# Designing a minibinder for SAM hydroxide adenosyltransferase

The target is a bacterial SAM hydroxide adenosyltransferase, possibly a single domain of it. Its site combines strands and loops, including a stretch near the N-terminus.

Target sequence: VVELTYQKAKATKGEVKGNIPILDIQYGNVWSNISDELLNQAGIKLNDTLCVTISEGSQQKYAGKMPYVASFGDVPEGQPMVYLNSLLNVSVALNMDNFAQKHQVASGADWNIDVKKCTK

Starting binder, 78 residues: MSKEEIEKKMEELYEELKKAVEAGNVDDEVLKVFFKFLNLYYDYMELVEDEEKIRKYQKLVDEAAKMIQEYLERKYNQ

Predicted starting complex, target first:
Amino acid sequence: VVELTYQKAKATKGEVKGNIPILDIQYGNVWSNISDELLNQAGIKLNDTLCVTISEGSQQKYAGKMPYVASFGDVPEGQPMVYLNSLLNVSVALNMDNFAQKHQVASGADWNIDVKKCTK
Amino acid sequence: MSKEEIEKKMEELYEELKKAVEAGNVDDEVLKVFFKFLNLYYDYMELVEDEEKIRKYQKLVDEAAKMIQEYLERKYNQ
Repeated sequence: VVELTYQKAKATKGEVKGNIPILDIQYGNVWSNISDELLNQAGIKLNDTLCVTISEGSQQKYAGKMPYVASFGDVPEGQPMVYLNSLLNVSVALNMDNFAQKHQVASGADWNIDVKKCTK
Repeated sequence: MSKEEIEKKMEELYEELKKAVEAGNVDDEVLKVFFKFLNLYYDYMELVEDEEKIRKYQKLVDEAAKMIQEYLERKYNQ
């Protein structure tokens, strides 16, 4: 029996889950396989505060709150954000800093990302 | 698409990615090809039952992701 890797992204109400197949290493930005359509299906909207968890296998590597923004300029320097990259996929960055380097996040089959609306 | 058609297209896209990496031409268009390749992989895995084929195409995806990521690391980390 073969364990599947690189699993398809999923949406449920208020939450999307996916994988990090590639980093945009020039800037240290996380590029997930979660499409903007999945955000729509989950009812996640621009300017929502999102709770982001990134794991390597079962080991949590990052957990934090950040806004879903249209522009890097919508957050202060050094603060995190969720945005849509040029492929319209969910991505995570720090304004004017390197998210992946700061939080020791990599890419690959065992790197997963969970994005959900924070509980009030 | 049939399983065999997906296999052929995945192998074609893999070769396109490999050529782009070898030529040093990894840009947003190449990354778009990579994600198209991933979407075919997802479709394939819903259809395939043969464990040997499952392992083959899992390895192909891993190799594609690795070669792109290693190229980008060399380019930007010098």

The binder meets the site mainly through helices 2 and 3. All structures and binding outcomes here are computed, not measured. Each design alters the baseline, the best binder so far. Changed residues belong to the binder, and the residues they touch belong to the target.

## E46→L and E73→K

Q: E46 on helix 2 grazes target K8, and loop residue E73 grazes I25. What does replacing both acids do?

A: The modelled interface deteriorates, with no reliable placement of the binder. Losing negative charge near K8 may contribute.

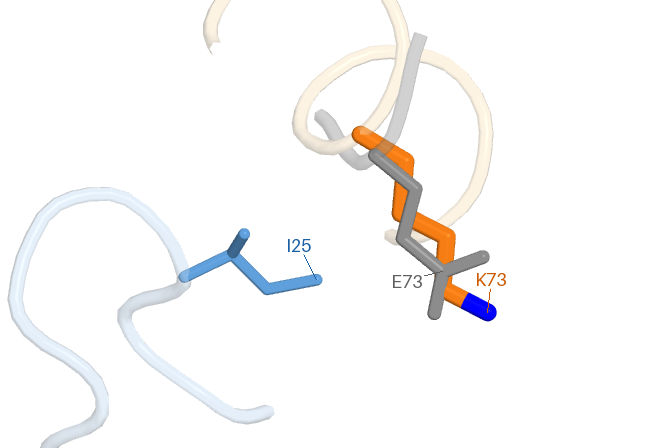
E73→K near target I25, with the old side chain gray, the new one orange and target residues blue, as in all close-ups. In every panel, a dashed line is a polar contact in that particular model; only those that persist from model to model count as bonds in the text.

## E46→Q and V61→E

Q: E46 brushes K8, while V61 on helix 3 rests against target Y6. How do an amide and an acid fare there?

A: Predicted affinity decreases sharply, and the pose is uncertain. A charge against the Y6 ring could be costly, as could neutralizing E46.

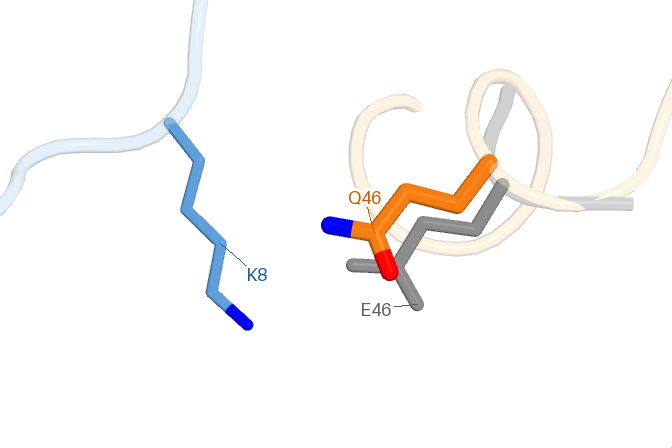
E46→Q beside target K8, overlaid on the earlier pose.

## Q58→E and E73→T

Q: Q58 on helix 3 hydrogen-bonds to the backbone of target E3, and E73 barely reaches I25. What if the acid moves from 73 to 58?

A: The modelled interface improves, and both changes enter the baseline. E58 lies against L4 and T5, hydrogen-bonding to T5's backbone and side chain. T73 remains marginal, so these bonds are the likelier cause, though neither change is tested alone.

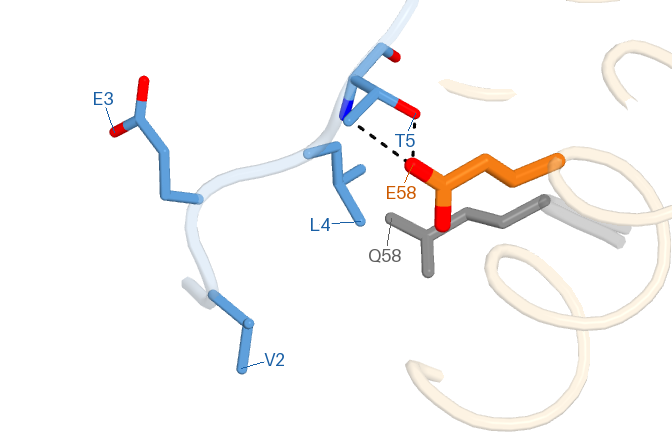
Q58→E with target V2, E3, L4 and T5.

## Y42→M and Q69→E

Q: Y42 on helix 2 touches target Q7 and K8 and hydrogen-bonds to N33. Q69 on helix 3 bonds to L23's backbone and S107. What follows these changes?

A: Predicted affinity increases, and both are kept. M42 gives up the N33 bond but covers Y6, Q7 and K8. E69 retains both bonds and packs against I22 and I25. Binder L38 and Y41 gain Y6 contacts as L4 contacts fade, suggesting a closer fit around that ring.

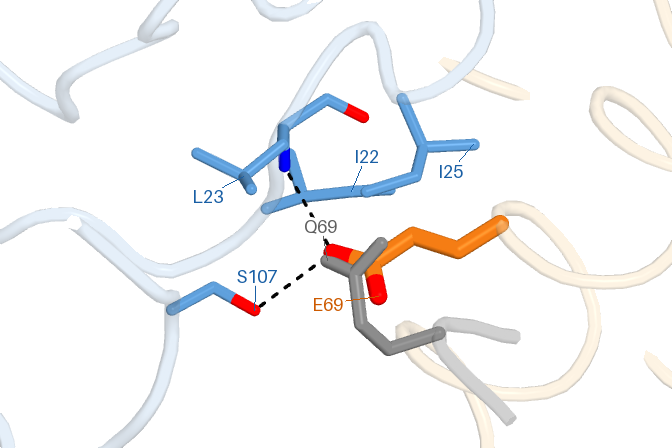
Q69→E with target I22, L23, I25 and S107.

## E46→V and E69→R

Q: E46 now forms a salt bridge with K8, and E69 bonds to L23 and S107. Can valine and arginine substitute?

A: By the model, this design is far less likely to bind, and no dependable pose emerges. Valine cannot form the salt bridge, and arginine's side chain donates hydrogen bonds where glutamate accepts them.

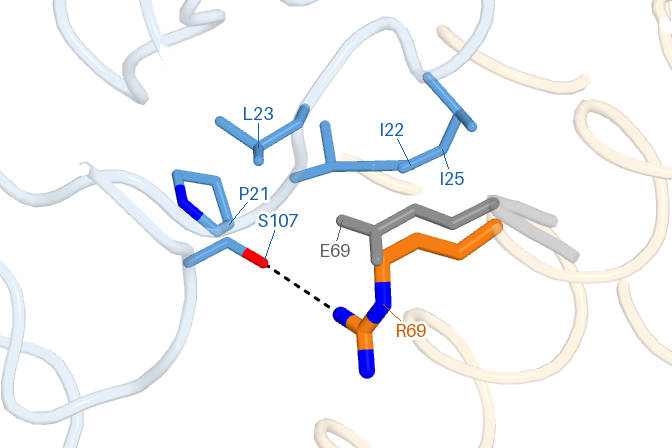
E69→R with target I22, L23, I25 and S107.

## L31→A and E58→D

Q: L31 on helix 2 contacts target W31 and L87. E58 bonds to T5 and touches Y6 and A109. What does shortening both do?

A: The modelled interface deteriorates badly. The binder shifts, A31 keeps only W31, and D58 lies against V1. Reduced reach at either position may be responsible.

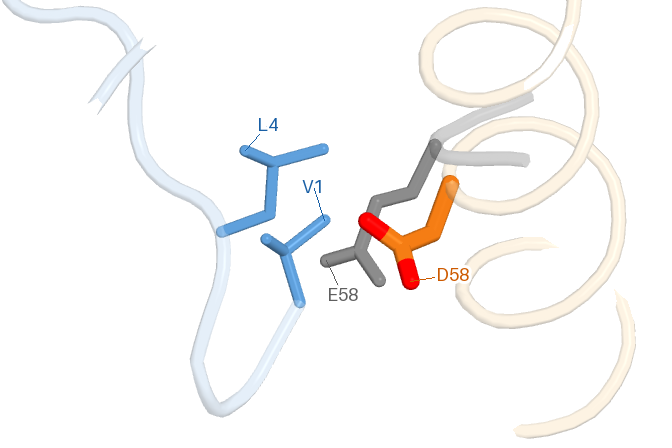
E58→D with target V1 and L4, the old binder overlaid on the new pose.

## L31→D and E58→W

Q: L31 sits against W31 and L87, and E58 bonds to T5. How are an acid and a large ring received?

A: Predicted affinity decreases steeply, leaving no trustworthy pose. Aspartate probably suits the hydrophobic patch poorly, and tryptophan may crowd the T5 region.

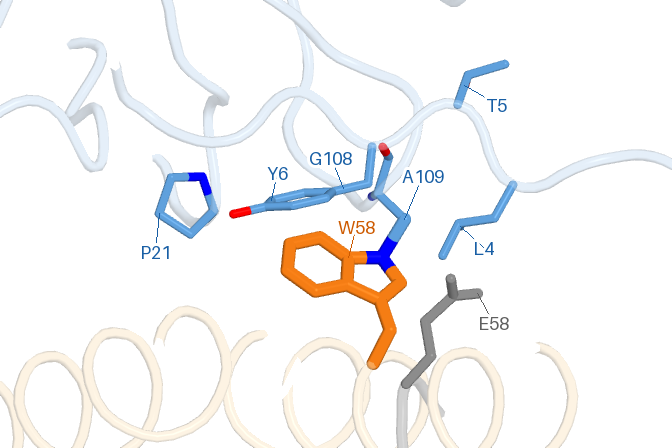
E58→W with target L4, T5, Y6 and A109.

## E46→Q and E51→Q

Q: E46 pairs with K8, while E51 on helix 3 has no lasting contact. What happens when both become amides?

A: The design is much less likely to bind, by the model, and its placement is unresolved. The K8 salt bridge is the apparent casualty, although overall charge changes too.

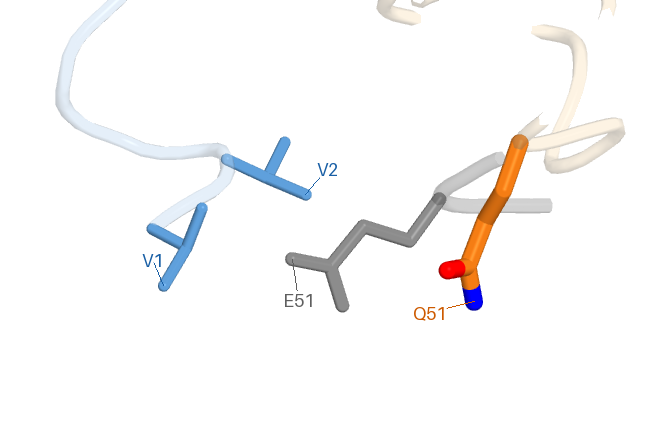
E51→Q near target V1 and V2, overlaid on the earlier pose.

## A65→V and L72→F

Q: A65 on helix 3 touches target I22, and loop residue L72 skims D24, I25 and Q26. What does added bulk bring?

A: Predicted affinity decreases greatly. V65 meets Y6 and F72 meets I22 and I25, but binder F34 loses I22, and E58 loses Y6 and its T5 bond. The larger groups may displace existing contacts.

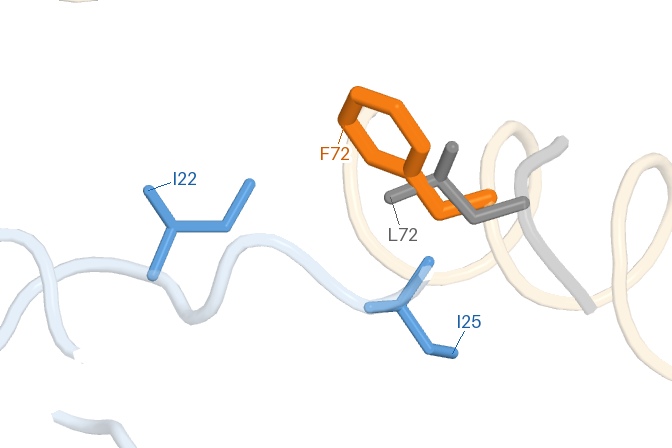
L72→F with target I22 and I25, the old binder overlaid on the new pose.

## E46→D and E58→D

Q: E46 pairs with K8, and E58 bonds to T5. How do shorter acids compare?

A: The modelled interface deteriorates severely. Both aspartates keep those partners, yet binder Y41 loses its T5 bond, D62 its Y6 bond, and F34 its I22 contact. Shorter side chains may pull the helices out of position.

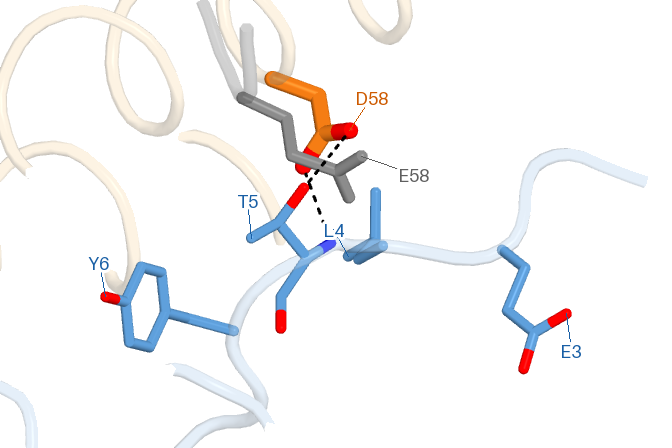
E58→D with target E3, L4, T5 and Y6, the old binder overlaid on the new pose.

## F35→Y and L38→F

Q: On helix 2, F35 contacts target P21, I22, N33 and L87, while L38 contacts Y6 and P21. What if both grow?

A: Binding becomes far less likely in the model. Y35 bonds to the S32 backbone but leaves P21 and I22. F38 leaves Y6, and binder M42 loses Q7 and K8. The pair seems too bulky for the earlier fit.

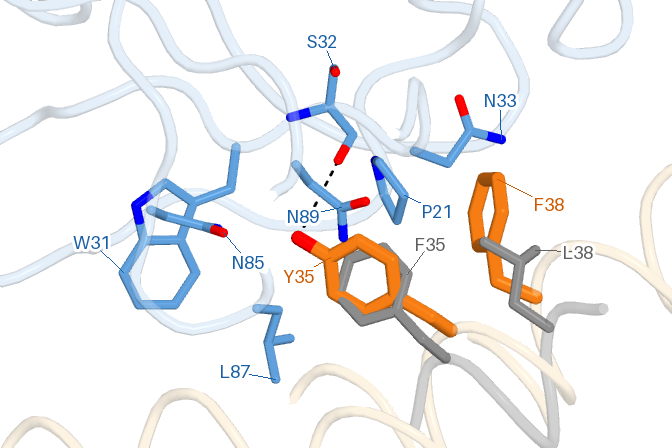
F35→Y and L38→F with target P21, S32, N33, L87 and N89.

## M45→Y and L72→P

Q: M45 on helix 2 rests on T5, and L72 skims D24 to Q26. What do tyrosine and proline do?

A: Predicted affinity increases, making this the baseline. Y45 spans T5 and Q7, while P72 makes no steady contact. The ring's broader coverage may help, as may a stiffer loop.

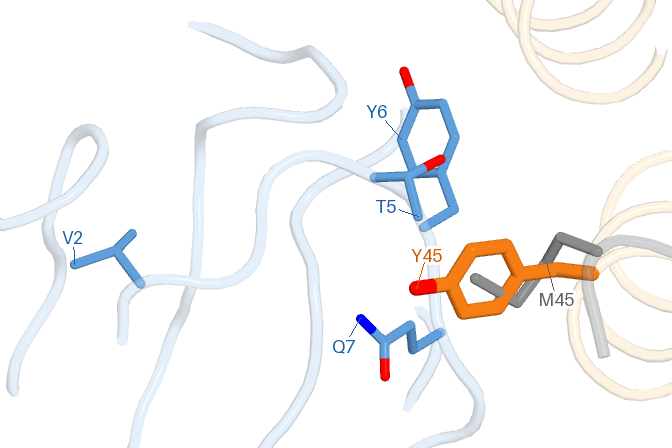
M45→Y with target T5, Y6 and Q7.

## Y41→L and R55→I

Q: Y41 on helix 2 bonds to T5 and leans on Y6, while R55 on helix 3 grazes L4. How do aliphatic replacements fare?

A: The modelled interface deteriorates markedly. L41 hardly reaches Y6, I55 has no steady partner, and binder Y45 loses Q7. The missing tyrosine ring and hydroxyl are the likelier cause.

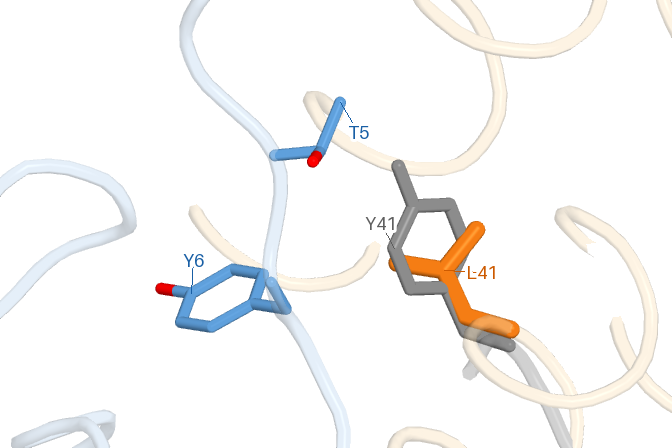
Y41→L with target T5 and Y6.

## Y45→E and Y76→H

Q: Y45 covers T5 and Q7, while loop residue Y76 has no stable contact. What comes of replacing both?

A: Predicted affinity decreases by a wide margin. E45 touches L4 and bonds to T5's backbone but leaves Q7, and H76 reaches W31. The new contacts apparently cannot make up for the lost tyrosines.

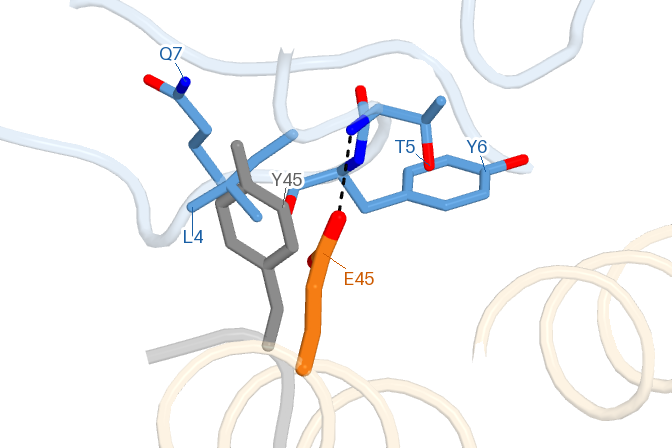
Y45→E with target L4, T5, Y6 and Q7.

## I68→W and Q78→V

Q: I68 on helix 3 touches I22, and terminal Q78 touches Y27. What is the effect of tryptophan and valine?

A: Predicted affinity is essentially unchanged, so the baseline stays. W68 keeps I22 and adds W31, while V78 lets go of Y27. Gain and loss may cancel.

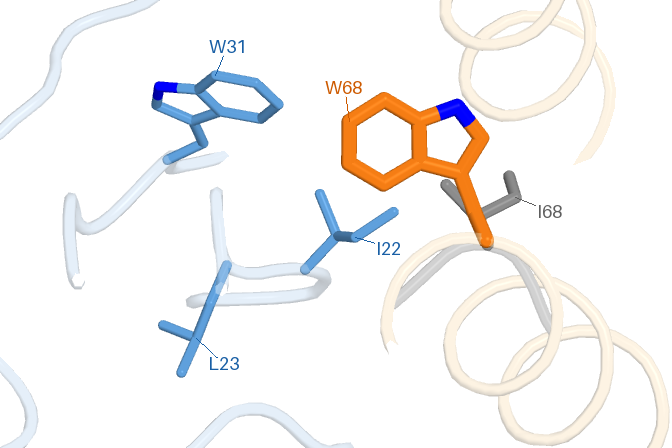
I68→W with target I22, L23 and W31.

## F34→T and L38→F

Q: F34 on helix 2 covers P21 and I22, and L38 touches Y6 and P21. What if the ring moves from 34 to 38?

A: The model finds binding much less likely and settles on no convincing pose. Threonine probably leaves the hydrophobic patch underfilled, and F38 may crowd it.

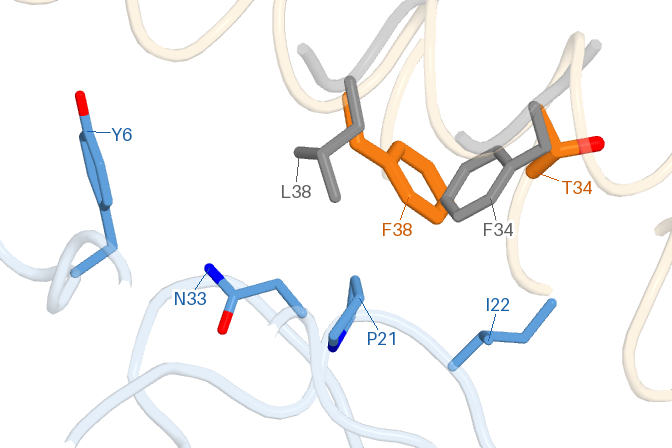
F34→T and L38→F with target Y6, P21, I22 and N33.

## What this target wants

The best design carries Y42→M, M45→Y, Q58→E, Q69→E, L72→P and E73→T. Its modelled interface is confident and far better than the starting one.

Final sequence: MSKEEIEKKMEELYEELKKAVEAGNVDDEVLKVFFKFLNLYMDYYELVEDEEKIRKYEKLVDEAAKMIEEYPTRKYNQ

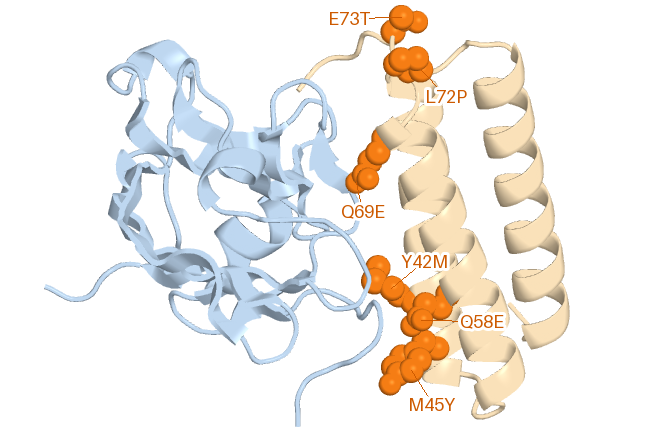
The final complex, with the target pale blue, the binder pale orange and side chains that differ from the start as orange spheres.

Because changes come in pairs, single-position preferences are inferences. The predictions favor a hydrophobic core of binder L31, F34, F35 and L38 against target W31, P21, I22, L87 and Y6. Along target T5 to K8, they favor tyrosines at binder 41 and 45, methionine at 42 and valine at 61.

They also favor three binder glutamates: E46 for target K8, E58 for T5, and E69 for L23 and S107. Every design replacing E46 fares worse in the model, even with aspartate. Other choices to avoid, by these predictions, are shortening E58, reversing the charge at 69, putting acids at 31 or 61, and enlarging 35, 38 or 65. Position 68 appears to tolerate a larger ring.